Mutations in a nanobody modelled against a HigA family antidote protein

The target is an addiction module antidote protein of the HigA family, from Actinomycetes.

Target sequence: MLDHPARADTRLGRQYRLAQATGLPQTRISEIARGKRAITIDTALRFSKALGVDDRFWINVQTDYDLEVERDLHADELAKVTELVAS

Starting nanobody, numbered sequentially like the target: QVQLQESGGGLVQAGGSLRLSCVASGRTSSISGVVWFRQAPGKERKFVAAILFDLEMYAESVKGRFTISRDNAKNTVHLQMNSLKPEDTAVYYCHSRIRRGSDDYWGKGTQVTVSS

Here is the predicted structure of the unmutated complex.
Amino acid sequence: MLDHPARADTRLGRQYRLAQATGLPQTRISEIARGKRAITIDTALRFSKALGVDDRFWINVQTDYDLEVERDLHADELAKVTELVAS
Amino acid sequence: QVQLQESGGGLVQAGGSLRLSCVASGRTSSISGVVWFRQAPGKERKFVAAILFDLEMYAESVKGRFTISRDNAKNTVHLQMNSLKPEDTAVYYCHSRIRRGSDDYWGKGTQVTVSS
């Protein structure tokens, strides 16, 4: 049984407070926390405003994650790309 | 003036564990969000893990092996690294963006070396 939502230090309570502060559905926050949903720019901006951090915090994290995934998936194709300024 | 300092690196055999720490100090000493990066020799710096509030994100290469956590009482973020592999060898950096203008804050890094 999960703790009461009003308890600020529990996982459920922290996600509930974030949902209230951002106006996002609690299910979306839960999915993001479990790694099942990517963070959109709109969500990242809402998180940044609610938590008092730079607007780019989660944007940069999501971008770094996506770059790793794309580079790994398409390494052979990317290796064929010609560098226009090196020669 | 916020300063970040990493610690906890070292030499460990494959399959072993290390626990890295990132400590912030300064006038606004509360750590609100931290990203760990790593950089192997001759390679670009790569994302490892991030934490902000109750949200955690991990690079695919470390999921299930590394856990990021925050100790609110000590203004410290930890990176618990388990089941270490030689490819985890790198200098590990913690990074935080503080709301003060455009300044980025990086630690000096801590070396992690995993031998086979």

All structures and outcomes here are computed predictions, not measurements, and real binding may differ.

The first round changes L to T at position 52 and D to A at position 54, both in CDR2, for a predicted gain. T52 keeps the leucine's contacts with target L51, F57 and W58, though not V53. Position 54 gives up a salt bridge to target R14 and a hydrogen bond to Q15, and the alanine rests against R14 and L18. Smaller side chains may seat the loop better on this largely nonpolar patch, but neither mutation can be credited alone. Both enter the working design.

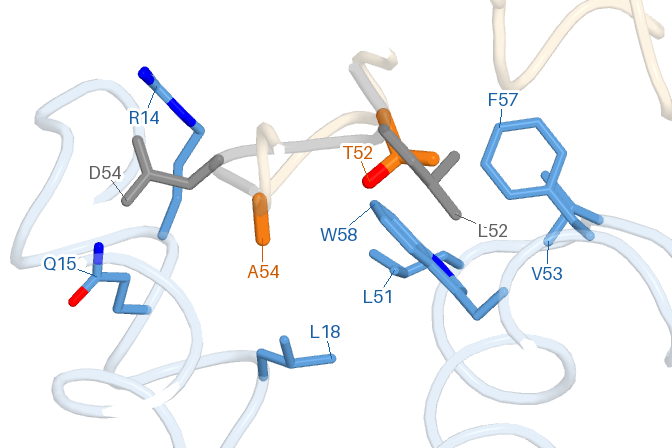
L52T and D54A near target R14, L18, L51, F57 and W58, with old side chains in gray, new ones in orange and target residues in blue. In every panel, a dashed line is a polar contact in that particular model; the discussion ignores those that don't recur across predictions.

Round 2 changes M to F at position 57 in CDR2, which is predicted to be very harmful. The methionine lies against target W58, V61 and Y65, whereas the mutant cannot be placed on the target with confidence, leaving no contacts to explain the loss. The mutation is dropped.

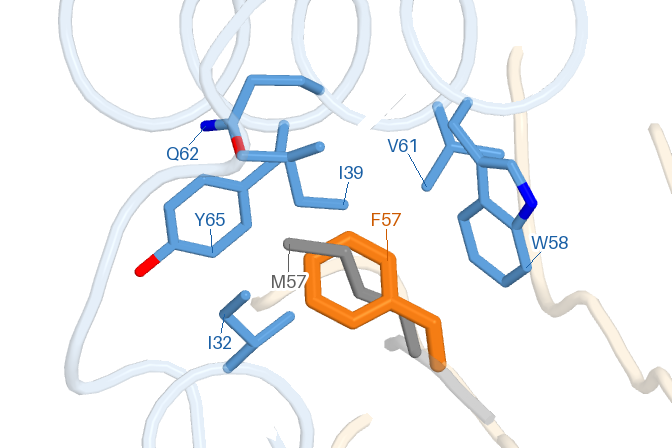
M57F beside target W58, V61 and Y65.

In round 3, G to A at position 33 in CDR1 is predicted to destabilize the complex greatly. The glycine only grazes target V53 and F57, and the alanine variant has no reliable binding geometry. The loop may need glycine's flexibility or lack of bulk, and G33 stays.

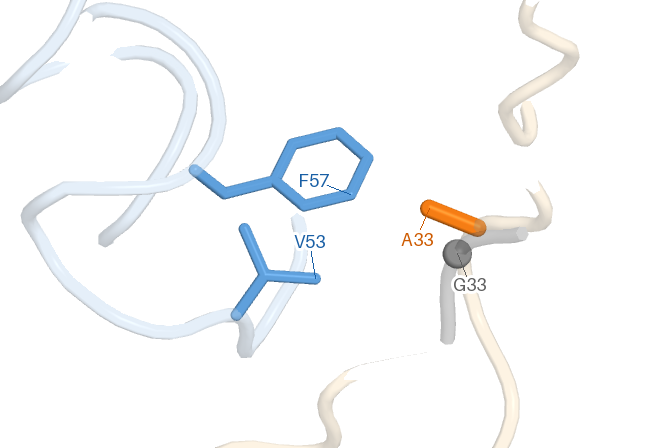
G33A beside target V53 and F57.

Round 4 combines S to D at position 32 in CDR1 with M to F at position 57, and the predicted loss is large. Binder S32 hydrogen-bonds to the backbone of target G52, but the aspartate merely brushes L51. The phenylalanine touches target V61 and Y65 without the methionine's contact with W58, and binder R70 comes near the like charge of target R14. Any of these could contribute, and the pair is set aside.

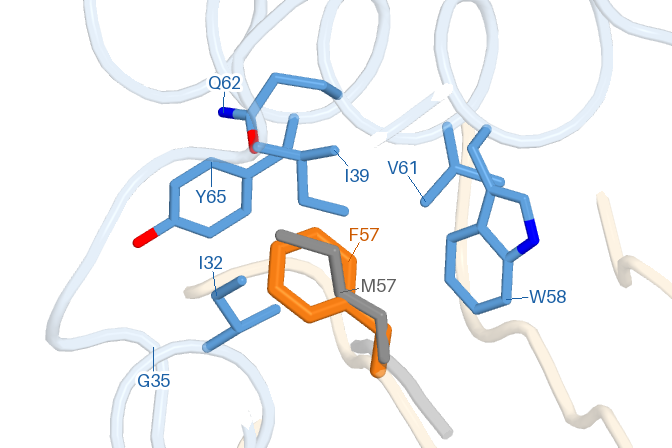
M57F among target W58, V61 and Y65.

Changing S to I at position 32 and A to W at position 54, in round 5, is predicted to be strongly deleterious. No dependable complex emerges. Isoleucine cannot make the serine's side-chain hydrogen bond, and tryptophan may crowd target R14 and L18, but the two effects cannot be separated. Neither mutation is kept.

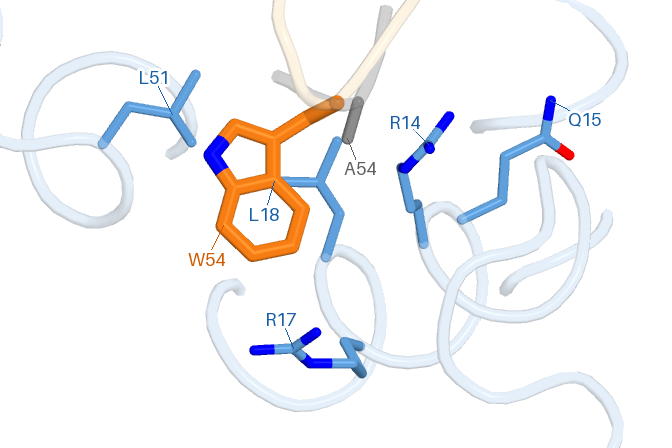
A54W near target R14 and L18.

Round 6 pairs S to N at position 32 with M to F at position 57, and is predicted to stabilize the complex. N32 loses the serine's hydrogen bond and only skims target G52 and V53. The phenylalanine preserves the methionine's contacts with target W58, V61 and Y65 and adds G35, as suits a flat ring on a hydrophobic surface. Since the same ring fares badly alongside serine or aspartate at position 32, its value appears to depend on that residue, for reasons the contacts do not reveal. Both mutations join the working design.

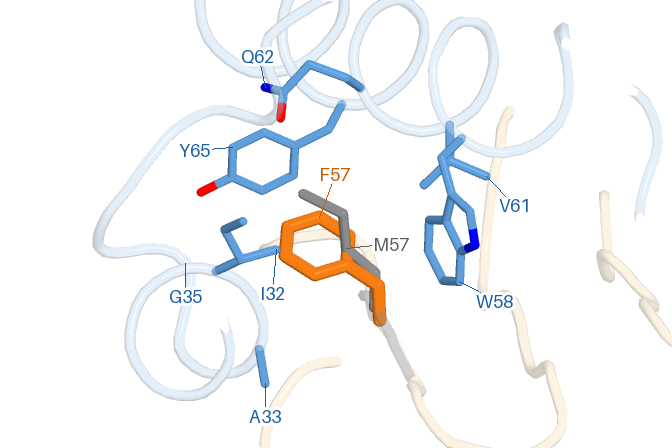
M57F among target G35, W58, V61 and Y65.

Round 7, F to Y at position 53 in CDR2, brings a predicted loss. Both rings lie against target R14 and L51, and both residues hydrogen-bond to R14 through their backbone. Tyrosine replaces packing against target R17 with a hydrogen bond, which may not repay the cost of taking a polar group out of water. The mutation is not retained.

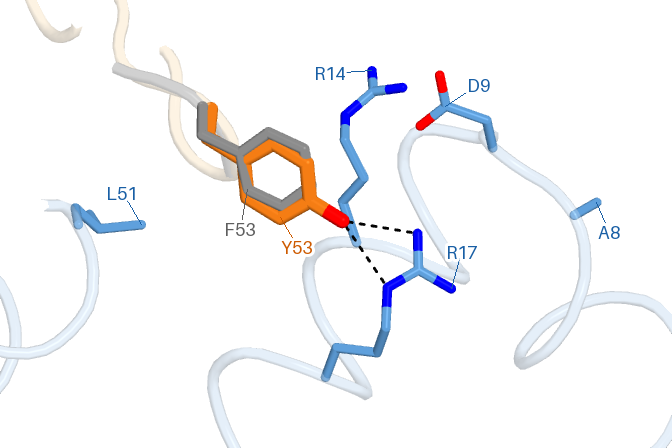
F53Y near target R14, R17 and L51.

In round 8, A to Q at position 54 and G to S at position 101 in CDR3 are together predicted to be very harmful. The glutamine touches target R14 and L51 instead of R14 and L18, while neighboring binder F53 loses its packing and hydrogen bond with R14. Position 101 hardly reaches target D54 in either form. The longer side chain at 54 may displace CDR2, although an effect of the serine cannot be excluded. The working design is unchanged.

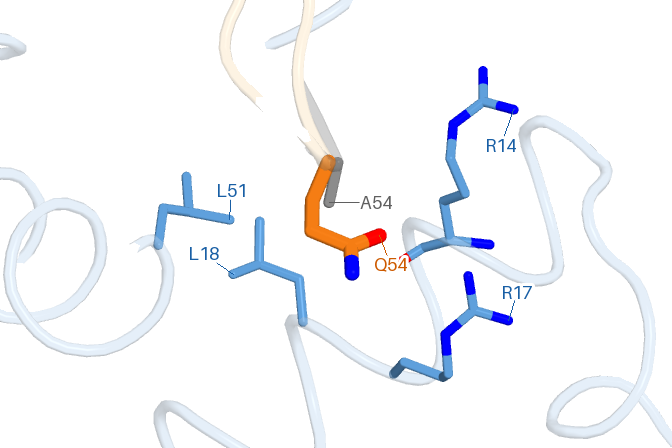
A54Q near target R14, L18 and L51.

Round 9 changes V to Q at position 35 in CDR1 and F to L at position 57, with a large predicted loss. Q35 still meets target F57, but sets a polar amide against an aromatic ring. The leucine contacts target I32, A33 and W58, abandoning G35, V61 and Y65, and the hydrogen bond from binder E60 to target Y65 disappears. Both mutations plausibly weaken the hydrophobic fit, and both are discarded.

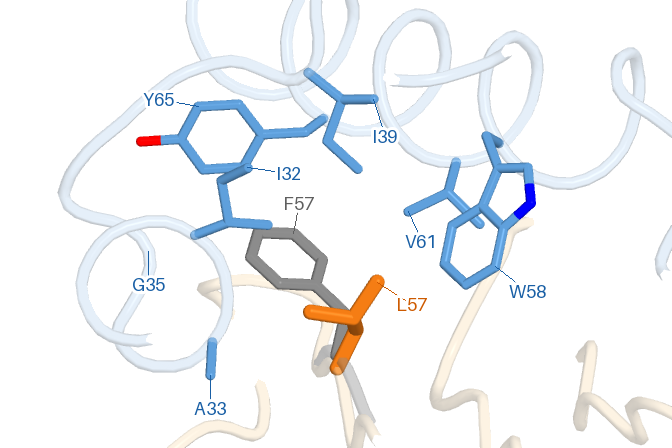
F57L near target I32, A33, W58, V61 and Y65.

G to L at position 33 and A to Y at position 54, in round 10, are predicted to destabilize the complex severely. The leucine presses on target V53 and F57, and the tyrosine adds L51 to the alanine's contacts with R14 and L18. However, the nanobody shifts, breaking the salt bridge from binder E44 to target R71 and the contact of binder F47 with target D64. The added bulk seems to be accommodated at the expense of the framework contacts, and the pair is dropped.

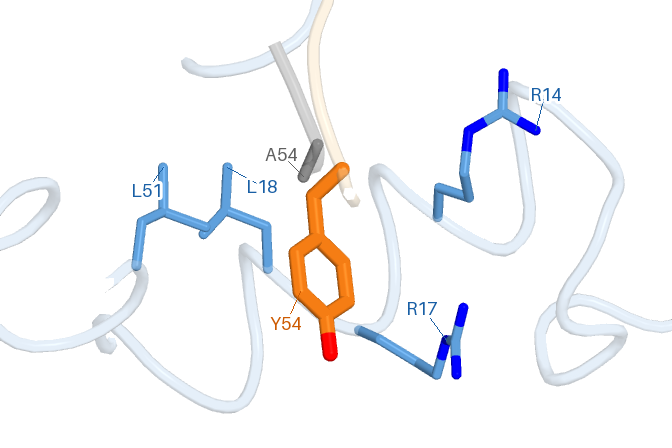
A54Y near target R14, L18 and L51.

Round 11 changes F to V at position 53, which is predicted to be beneficial. Valine gives up the packing on target R14, R17 and L51 and the backbone hydrogen bond to R14, remaining only lightly in touch with R14 and L51. Meanwhile, binder F57 gains a contact with target A33. A ring at 53 may hinder the seating of the rest of CDR2, although the contacts alone hardly account for the gain. V53 passes into the working design.

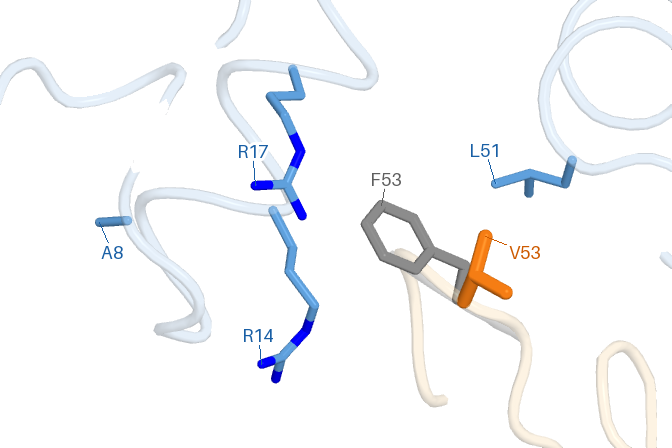
F53V near target R14, R17 and L51.

In round 12, I to Y at position 51 in CDR2 and F to S at position 57 give a predicted loss. Position 51 stays at the fringe of target F57 with either side chain. Serine retains only target W58 from the ring's broad footprint, and binder R97 loses its backbone hydrogen bond with target D54. Reduced hydrophobic coverage is a likely cause, though not an isolated one. Neither mutation is adopted.

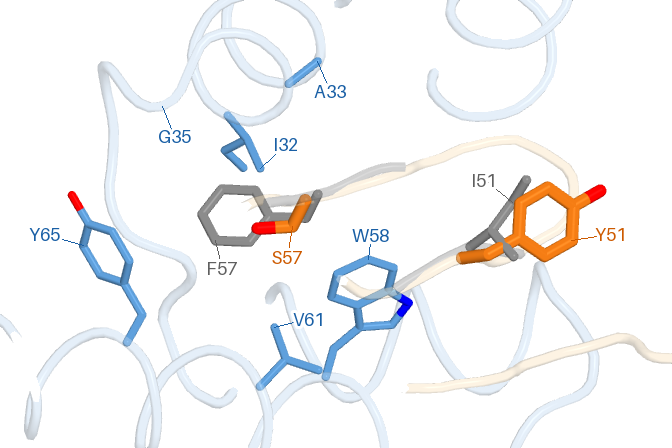
F57S and I51Y, with target A33, G35, W58, V61 and Y65.

Round 13 introduces F to W at position 57 and G to I at position 101, a combination predicted to be deleterious. Tryptophan keeps target G35, W58, V61 and Y65 and trades A33 for I32 and I39, while position 101 makes no lasting contact before or after. Binder R97 and R99 lose their backbone hydrogen bonds to target D54 and G52, and binder K63 loses its bond to the backbone of target R34. Either bulkier residue could disturb this register, and the working design stands.

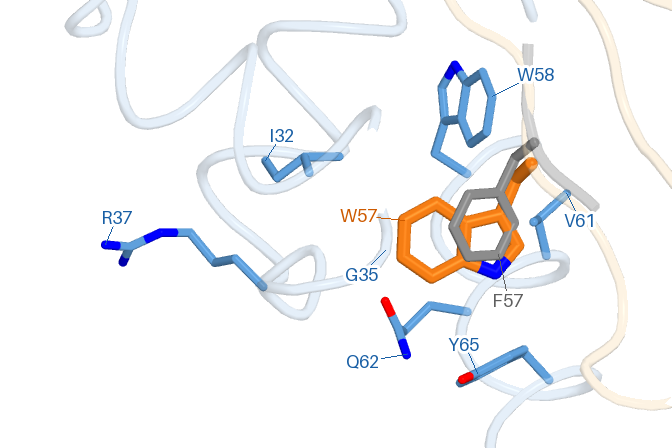
F57W among target I32, G35, W58, V61 and Y65.

For round 14, F to L at position 57 with R to Y at position 97 in CDR3 is predicted to be highly deleterious. Leucine again fails to reach target V61 and Y65. The tyrosine lies against target F57 and N60, forfeiting the arginine's salt bridge and backbone hydrogen bond with target D54. Nonpolar contact seems a poor substitute for that charge pairing, but the leucine may account for much of the loss. Both are left out.

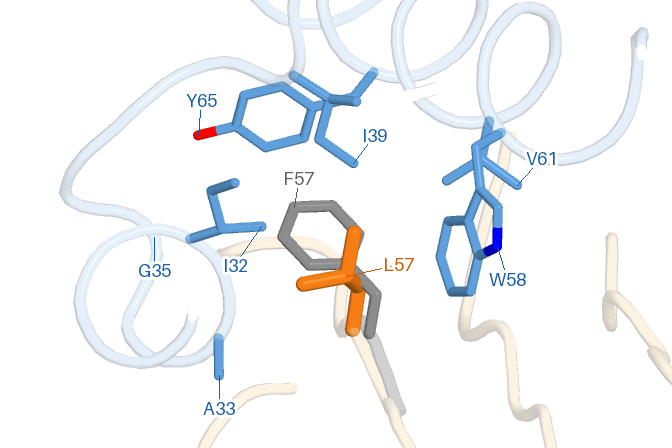
F57L near target I32, A33, W58, V61 and Y65.

Round 15 changes A to D at position 54 and F to L at position 57, and a large loss is predicted. The aspartate stays against target R14 and forms a salt bridge with R17, but the leucine holds only target A33. The binder's E44 salt bridge and CDR3 backbone hydrogen bonds also vanish. The new charge pair apparently cannot offset these losses, and the mutations are not carried forward.

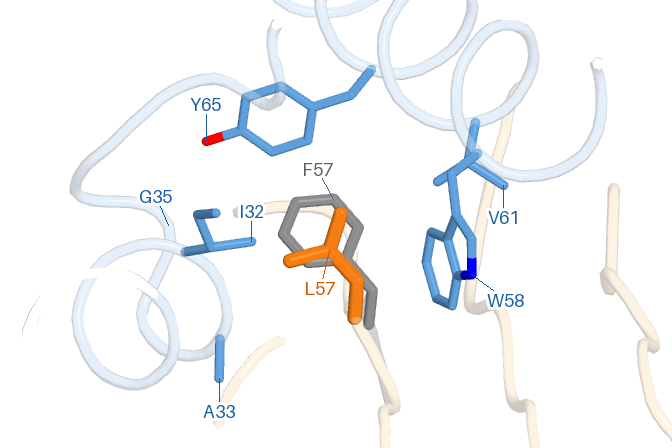
F57L near target A33, W58, V61 and Y65.

In round 16, T to L at position 52 and F to L at position 57 are predicted to be very harmful. T52 sits against target L51, F57 and W58 in the working design, but the double mutant finds no trustworthy placement. Contacts therefore cannot apportion the loss, and neither leucine is kept.

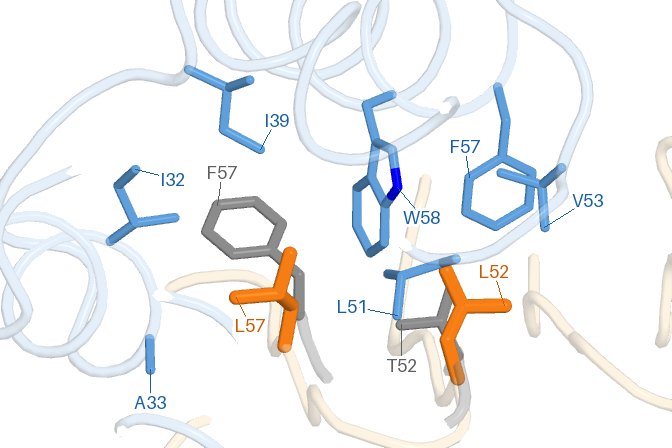
F57L and T52L, with target A33, L51, F57 and W58.

Round 17 combines V to D at position 53 with F to L at position 57, and is predicted to destabilize the complex substantially. Like valine, the aspartate only brushes target R14 and L51, forming no salt bridge. Leucine keeps just target A33 and W58, and the CDR3 backbone hydrogen bonds are lost. Its repeated failure to reach target V61 and Y65 suggests a shared cause, although it is never tested alone. The pair is discarded.

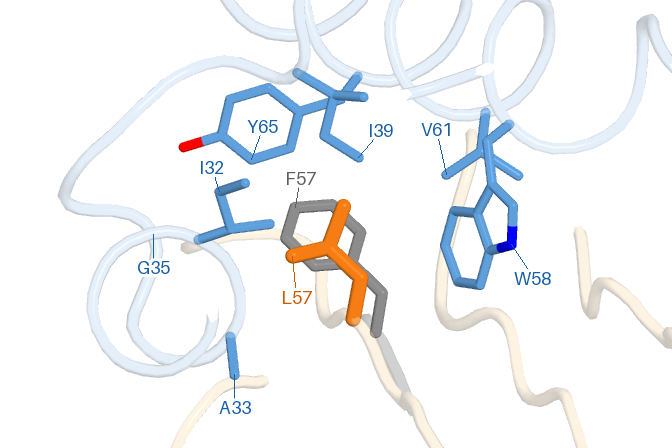
F57L near target A33, W58, V61 and Y65.

The best design overall is that of round 11, a large predicted gain over the start with a confidently modelled interface. It carries S to N at position 32, L to T at 52, F to V at 53, D to A at 54 and M to F at 57.

Final sequence: QVQLQESGGGLVQAGGSLRLSCVASGRTSSINGVVWFRQAPGKERKFVAAITVALEFYAESVKGRFTISRDNAKNTVHLQMNSLKPEDTAVYYCHSRIRRGSDDYWGKGTQVTVSS

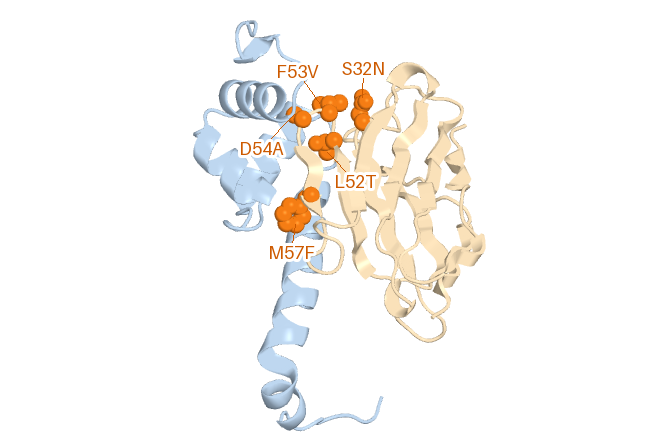
The final complex, with the target in pale blue, the nanobody in pale orange and side chains that differ from the start as orange spheres.

The predictions favor a binder that covers the hydrophobic helical surface around target F57, W58 and V61. Binder V35, F47, A50, T52 and L55 provide nonpolar contact here, while phenylalanine at 57, accompanied by asparagine at 32, spans from target A33 to Y65. Elsewhere in CDR1 and CDR2 they favor compact residues: glycine at 33, threonine at 52, valine at 53 and alanine at 54.

Polar contacts surround this core. Binder E44 and E56 form salt bridges with target R71 and R14, and binder E60, S61 and K63 hydrogen-bond to target Y65, E68 and the R34 backbone, although none of these binder positions is varied. In CDR3, R97 pairs with target D54 through both charge and backbone, and R99 bonds backbone to backbone with target G52.

The predictions disfavor a side chain at binder position 33, an aromatic ring at 53 and, on the evidence of paired mutations only, larger residues at 54 and leucine, serine or tryptophan at 57. Extra local contact is not enough on this target, and the favored designs keep the hydrophobic core and its polar rim engaged together.